# Substitutions in a nanobody against a Flavobacterium LTXXQ motif family protein

A glycine lies near the end of a helix in the target, an LTXXQ motif family protein from Flavobacterium. Lacking a side chain, it leaves the backbone accessible beside a run of charged residues. The binder designed against this site is a 113-residue nanobody. Every structure and outcome described here is computed, and none rests on a binding measurement.

Target sequence: MKKILAIFTFMLAFSLSAQAQDKKVSPESKGRQEAVELVDYLKLNSSDLENFSKLFQYKHEMMADPNLSAERKKEVSVIMERKIEGTLEPAQMEKLRANKALLEKLTH

Starting nanobody: DVQLQASGGGSVQAGGSLRLSCVASQNVSSFDTMGWYRQVPGSQRERVALIWFGSTYYAGSVEGRFTISRDNAKNSIYLQMNNLKPEDSAVYYCRAVGYDLYWGQGTQVTVSS

Predicted starting complex, target first:
Amino acid sequence: MKKILAIFTFMLAFSLSAQAQDKKVSPESKGRQEAVELVDYLKLNSSDLENFSKLFQYKHEMMADPNLSAERKKEVSVIMERKIEGTLEPAQMEKLRANKALLEKLTH
Amino acid sequence: DVQLQASGGGSVQAGGSLRLSCVASQNVSSFDTMGWYRQVPGSQRERVALIWFGSTYYAGSVEGRFTISRDNAKNSIYLQMNNLKPEDSAVYYCRAVGYDLYWGQGTQVTVSS
Repeated sequence: MKKILAIFTFMLAFSLSAQAQDKKVSPESKGRQEAVELVDYLKLNSSDLENFSKLFQYKHEMMADPNLSAERKKEVSVIMERKIEGTLEPAQMEKLRANKALLEKLTH
Repeated sequence: DVQLQASGGGSVQAGGSLRLSCVASQNVSSFDTMGWYRQVPGSQRERVALIWFGSTYYAGSVEGRFTISRDNAKNSIYLQMNNLKPEDSAVYYCRAVGYDLYWGQGTQVTVSS
């Protein structure tokens, strides 16, 4: 049974009212989901999960700006790839680049 | 055209300590990620310690023994390495992430048993 979970729970995405739909699609939630995918793919640790969650949250916060031009979004994507690469080992980044779909998701 | 110069490597006996330094040619506050990697011959570089997003990462094999720090006034980062073990022997590289990606030259650490 739900208590006050409507404030912070993600489980209601399928039966969303207008106010509830944001938990599944918030920059924080999207960033965490992407960090989980990366950590699972590269077998990273819990410290990486927390740090990549923050990185991807900031990406989504920047991308959500309605005034952000298409050119600026492209610059953000380039910067995101550099930030990911700079925090991984070279072998890990090589493995990530071989998964083009995941890399595209994490940088856009 | 950022240059990173690493120093402080050397030879020590197991249980000893070393402090690595990495000096940047530009303001280190412009880098959102800096840290140390190491490489043993025949292997790729592995992460040792990073500072990013106001927090730190340590490889499990060094946690509790190594400490990374940043001194913006000296444009430097440091790696304090305590209770060194033979398996810590490697070439250590500093790394910076800003607008571009940068590597320093390596400094050799050799720990004898």

Numbering is sequential along each chain and follows no antibody scheme. At the start, the binder's framework covers target residues 86 to 91, and its Arg47 forms a salt bridge with target Asp48. CDR2 faces target residues 48 to 55 and Thr87, while Asp32 in CDR1 and Asp100 in CDR3 pair with target Lys83 and Arg82, respectively. Each round modifies the incumbent, the best design so far.

Round 1. With aspartate 32 to leucine and arginine 95 to leucine in place, the nanobody is predicted to bind far worse. Binder Asp32 had paired with target Lys83, and Arg95 in CDR3 had grazed target Glu85 and Gly86. Leucine offers neither charge nor side-chain hydrogen bonds, a possible cause, but the variant cannot be placed reliably. The starting design stays.

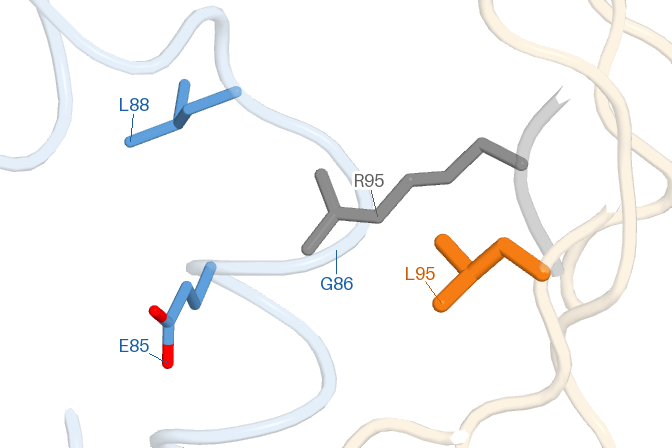
Arginine 95 to leucine, with the old side chain gray, the new one orange, and target Glu85, Gly86 and Leu88 blue. Only one of the repeated predictions is pictured each time, with dashes for its possible hydrogen bonds; only those that persist from model to model count as bonds in the text.

Round 2. Predicted affinity after serine 55 to asparagine and tyrosine 57 to glutamine, both in CDR2, is improved. Where Tyr57 rested against target Asp48, Gln57 hydrogen-bonds to target Asp48 and Asn51 and lies against Ser47. Binder position 55 remains peripheral. An amide seems well suited to this polar patch, although the two effects are not separated. Both substitutions are carried forward.

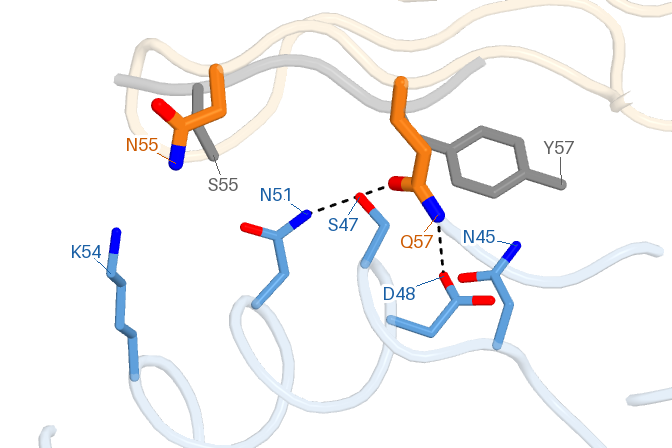
Tyrosine 57 to glutamine and serine 55 to asparagine, near target Ser47, Asp48, Asn51 and Lys54.

Round 3. The variant carrying valine 97 to glutamine and tyrosine 99 to aspartate is expected to bind far more loosely than the incumbent. In CDR3, Val97 had covered target Gly86, and the Tyr99 backbone had bonded to target Arg82. Lost packing surface may matter, but no dependable complex emerges, and the pair is dropped.

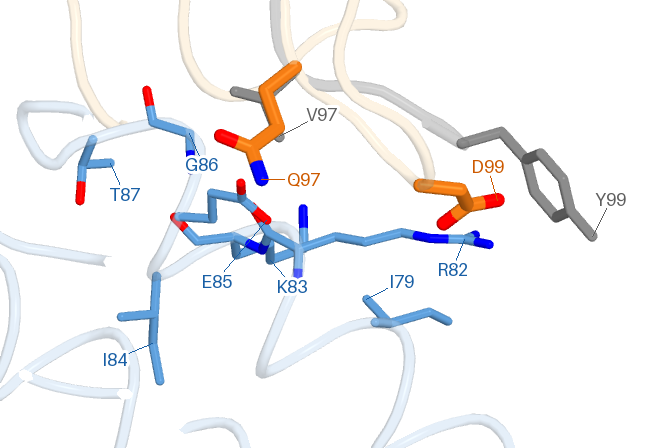
Valine 97 to glutamine and tyrosine 99 to aspartate, laid onto the earlier pose beside target Arg82 and Gly86.

Round 4. With phenylalanine 53 to arginine and glutamine 57 to lysine, modelled binding is far worse. Binder Phe53 had leaned on target Asn51, Lys54 and Leu55, and Gln57 had supplied hydrogen bonds. Added positive charge near target Lys54 could be unfavorable, though the new geometry is uncertain. The incumbent stands.

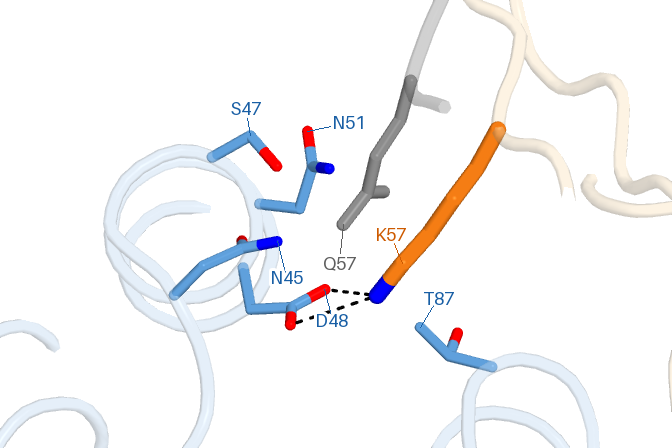
Glutamine 57 to lysine, with target Ser47, Asp48 and Asn51.

Round 5. Computed affinity after threonine 33 to isoleucine is essentially unchanged. In CDR1, Thr33 only brushes target Gly86 and Thr87, whereas the larger Ile33 settles against Thr87. The extra contact brings no evident benefit, and the incumbent keeps its threonine.

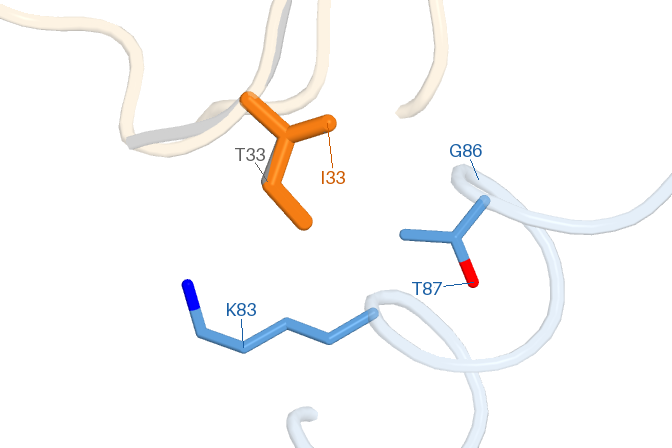
Threonine 33 to isoleucine, beside target Lys83, Gly86 and Thr87.

Round 6. The variant with tryptophan 52 to leucine and leucine 101 to aspartate is predicted to be a far looser binder. Trp52 in CDR2 had spanned target Asn51, Phe52, Leu55 and Thr87, while Leu101 in CDR3 lay against target Arg82 and Glu85. Reduced bulk and repulsion from Glu85 are both possible causes, but the variant has no reliable orientation and is discarded.

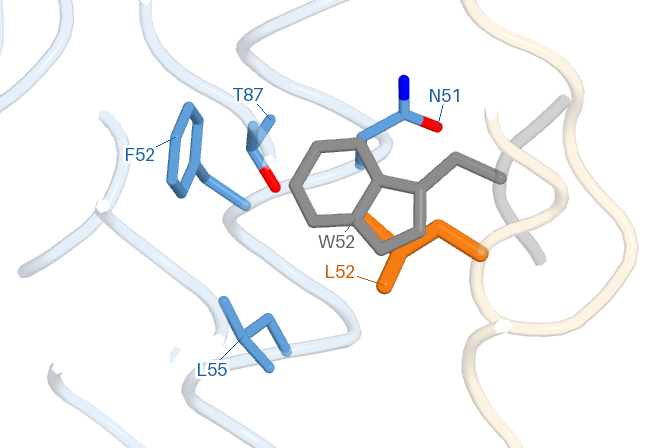
Binder tryptophan 52 to leucine, among target Asn51, Phe52, Leu55 and Thr87.

Round 7. With threonine 33 to lysine and valine 97 to alanine in place, the nanobody is expected to bind far worse. Both original residues sit by target Gly86. Alanine may cover it poorly, and lysine brings like charge near target Lys83, though the new contacts remain unresolved. Neither is kept.

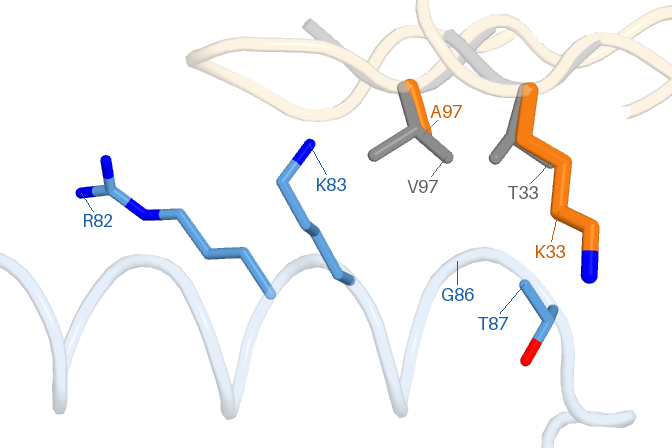
Threonine 33 to lysine and valine 97 to alanine, overlaid on the earlier pose with target Lys83, Gly86 and Thr87.

Round 8. Predicted affinity after valine 97 to tyrosine and leucine 101 to lysine is greatly reduced. Tyrosine may be too large for valine's place over target Gly86, and lysine puts a charge where leucine met target Arg82 and Glu85. No trustworthy structure is available to check either idea, and the incumbent remains.

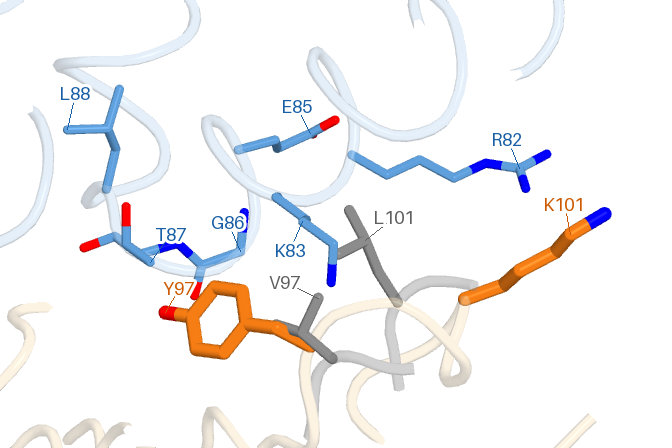
Valine 97 to tyrosine and leucine 101 to lysine, laid onto the earlier pose near target Arg82, Glu85 and Gly86.

Round 9. The variant carrying only tryptophan 52 to phenylalanine is predicted to bind more tightly than the incumbent. Of tryptophan's partners, the smaller ring retains just target Asn51. Binder Phe53 also leaves target Lys54 and Leu55, and binder Gln57 loses its bond to Asn51, but binder Arg95 gains a hydrogen bond to the backbone of target Leu88. Less bulk in CDR2 may let the nanobody sit better at the helix end. Phenylalanine is carried forward.

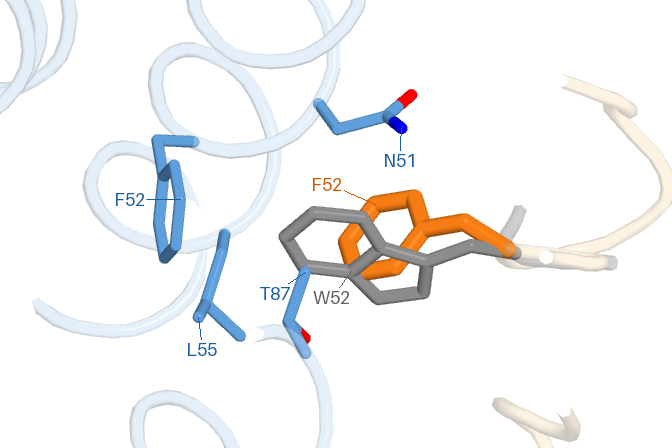
Binder tryptophan 52 to phenylalanine, with target Asn51, Phe52, Leu55 and Thr87.

Round 10. With threonine 33 to isoleucine and valine 97 to threonine, modelled binding is better. Ile33 now lies against target Lys83, and Thr97, similar in shape to valine, preserves the incumbent's contacts with target Lys83 and Gly86. New hydrogen bonds join binder Arg95 to the Gly86 backbone, and the binder's Gly98 backbone to Lys83. Since isoleucine alone was neutral in an earlier background, the gain may reflect Thr97 or the combination. Both enter the incumbent.

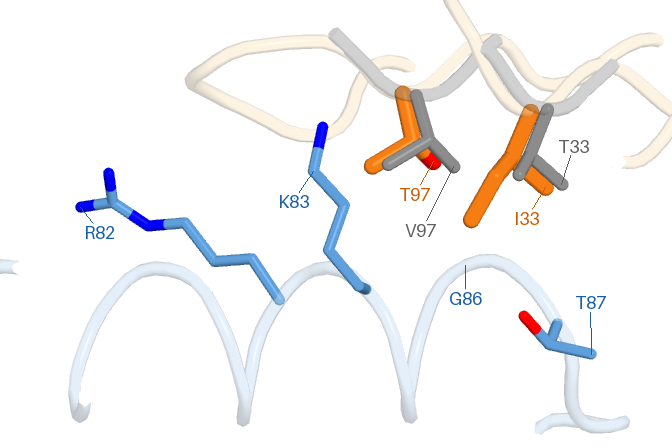
Valine 97 to threonine and threonine 33 to isoleucine, around target Lys83 and Gly86.

Round 11. Computed affinity after phenylalanine 52 to leucine and arginine 95 to lysine is reduced. Binder Phe52 by now touches target Asn51 and Thr87, but leucine reaches only Asn51. Lys95 keeps arginine's bonds to the target backbone at Glu85 and Leu88 while losing that at Gly86. Arginine's broad guanidinium group probably spans these carbonyls better, though either substitution could carry the cost. Both are dropped.

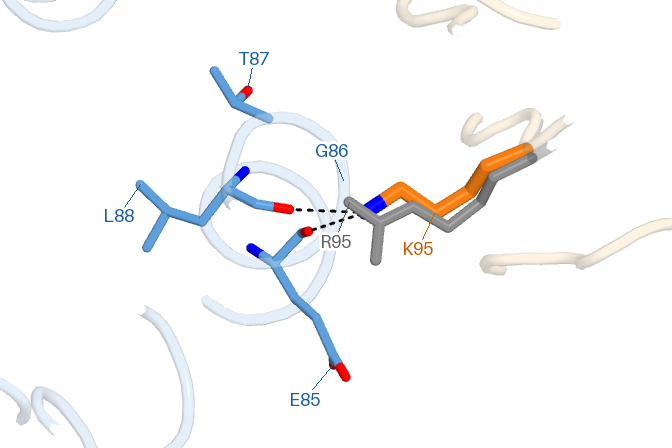
Arginine 95 to lysine, facing target Glu85, Gly86 and Leu88.

Round 12. The variant with aspartate 32 to tryptophan and glycine 98 to leucine is expected to bind far more loosely. Target Lys83 loses both its salt bridge to binder Asp32 and its bond to the binder's backbone at position 98. Trp32 finds no lasting partner, and Leu98 merely skims target Arg82. Stripping the lysine of these polar partners plausibly explains the decline, and the incumbent holds.

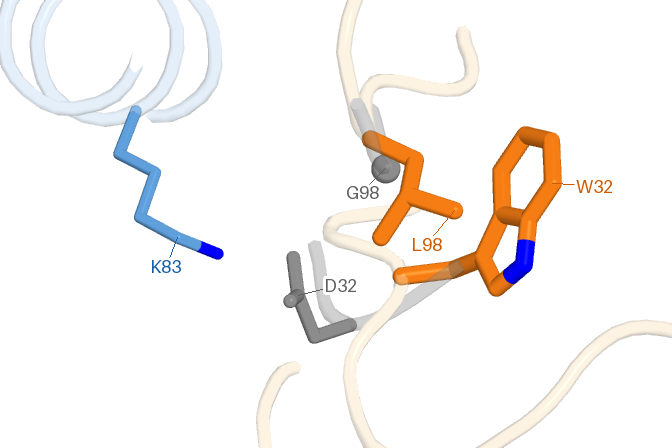
Glycine 98 to leucine and aspartate 32 to tryptophan, with target Lys83.

Round 13. With phenylalanine 52 to tyrosine and leucine 101 to lysine in place, predicted binding is far worse. The phenyl ring had met target Asn51 and Thr87, and the leucine target Glu85. Those contacts do not explain the result, since a hydroxyl and an amine might suit such neighbors. The variant cannot be positioned with confidence and is set aside.

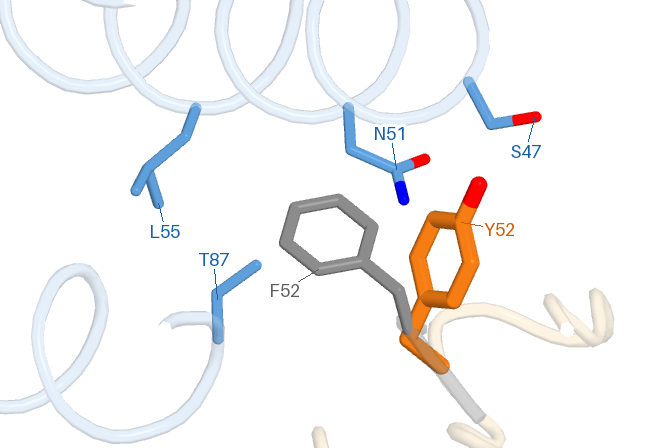
Binder phenylalanine 52 to tyrosine, superposed on the earlier pose by target Asn51, Leu55 and Thr87.

Round 14. Modelled affinity after isoleucine 33 to tryptophan and asparagine 55 to tryptophan is sharply reduced. Ile33 had rested on target Lys83, while Asn55 scarcely reached target Lys54. One or both indoles may crowd the interface, but no credible arrangement results, and neither is retained.

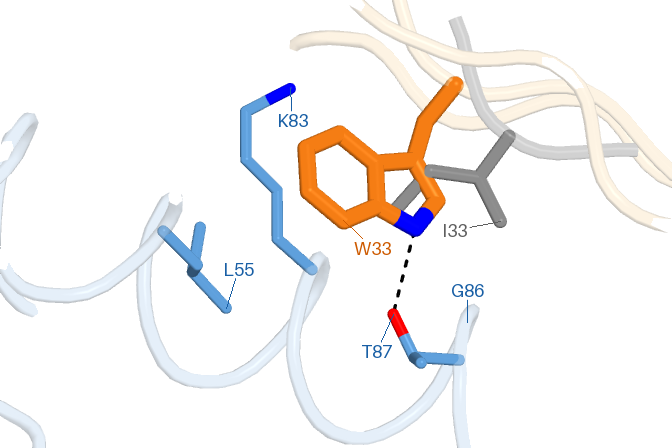
Isoleucine 33 to tryptophan, near target Leu55, Lys83 and Thr87.

Round 15. The variant carrying aspartate 32 to leucine and leucine 50 to valine is predicted to bind far more loosely than the incumbent. Leu32 touches target Lys83 but cannot pair with its charge, and binder Gly98 loses its bond to that lysine. In CDR2, Val50 gives up leucine's faint contacts with target Asn51, Gly86 and Thr87. New packing by binder Ile33 and Thr97 apparently fails to compensate, and the pair is rejected.

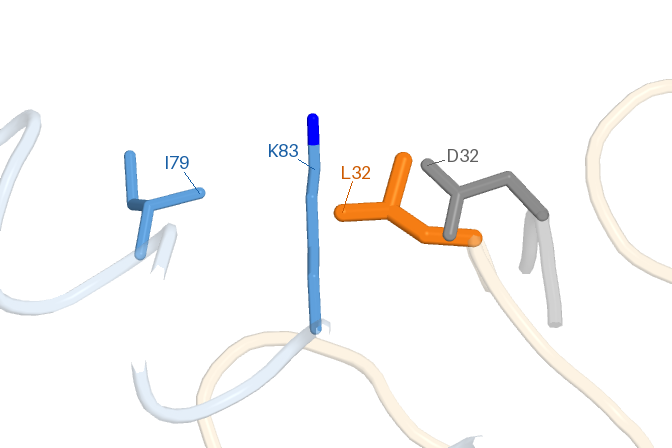
Aspartate 32 to leucine, beside target Ile79 and Lys83.

Round 16. With leucine 50 to isoleucine and phenylalanine 52 to tryptophan, the nanobody is expected to bind worse. Ile50 stays marginal, while Trp52 keeps target Asn51 and trades Thr87 for Leu55. Binder Tyr37 also parts from target Pro90. The result agrees with round 9 in favoring the smaller ring, although isoleucine may contribute. The incumbent is unchanged.

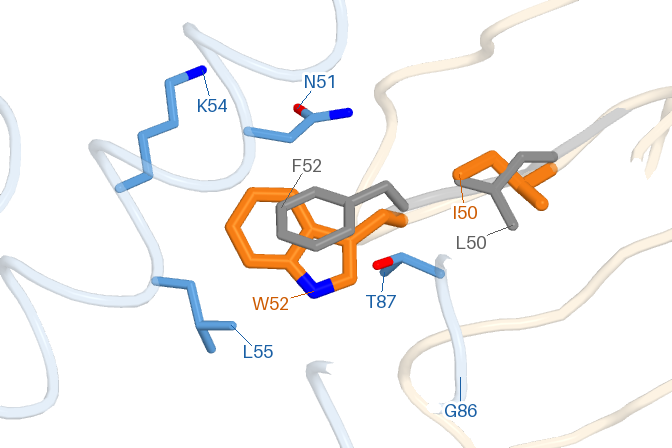
Binder phenylalanine 52 to tryptophan and leucine 50 to isoleucine, with target Asn51, Leu55 and Thr87.

Round 17. Predicted affinity after leucine 50 to tyrosine and glycine 98 to aspartate is reduced. Unlike the marginal leucine, Tyr50 hydrogen-bonds to target Asp48 and Asn51 and covers Thr87, while Asp98 preserves the backbone bond to target Lys83. However, binder Gln57 shifts its bond from target Asp48 to Ser47, and binder Thr97 leaves target Gly86. The new contacts may displace better ones, and neither substitution is adopted.

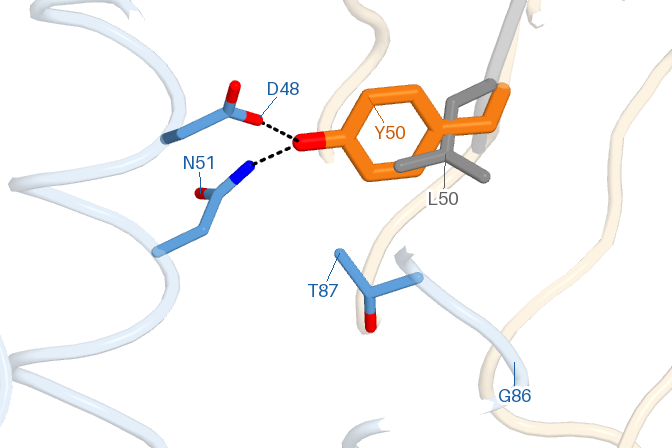
Leucine 50 to tyrosine, among target Asp48, Asn51 and Thr87.

The best design is the incumbent from round 10, which differs from the start by Ile33, Phe52, Asn55, Gln57 and Thr97. Its interface is modelled with confidence, and it is predicted to bind far better than the starting nanobody.

Final nanobody: DVQLQASGGGSVQAGGSLRLSCVASQNVSSFDIMGWYRQVPGSQRERVALIFFGNTQYAGSVEGRFTISRDNAKNSIYLQMNNLKPEDSAVYYCRATGYDLYWGQGTQVTVSS

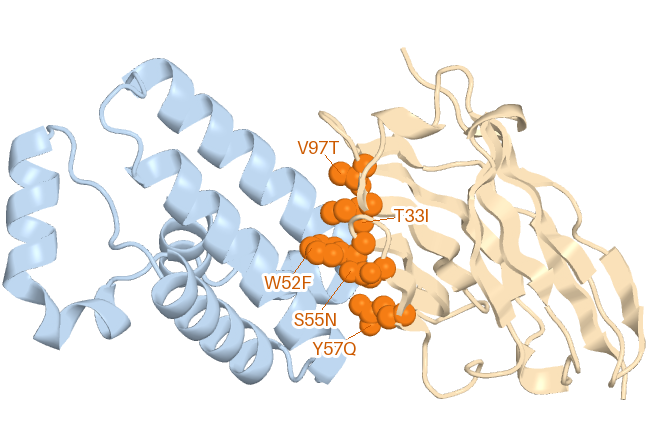
The final complex, with the target pale blue, the binder pale orange and the side chains that differ from the start as orange spheres.

The predictions favor a binder that satisfies the backbone around target Gly86 and the charges beside it. Binder Arg95 bonds to that backbone, a compact, branched Thr97 covers the glycine, and Asp32 and Asp100 pair with target Lys83 and Arg82. Binder Ile33 and Gly98 also engage Lys83, and Leu101 lies against target Glu85. In CDR2, phenylalanine is preferred to tryptophan at 52, and an amide at 57 appears to suit target Ser47 and Asp48. Framework Tyr37, Arg45, Arg47 and Trp103 also make contact, though they, like Asp100, are never varied.

The predictions disfavor variants that remove the binder's Asp32 or Arg95, add charge at 33, 53, 57, 98, 99 or 101, replace Leu50, or depart from valine's size at 97. These warnings come from paired substitutions, so individual blame is uncertain. Overall, they favor moderate side chains and preserved polar partners over bulk that merely adds contact.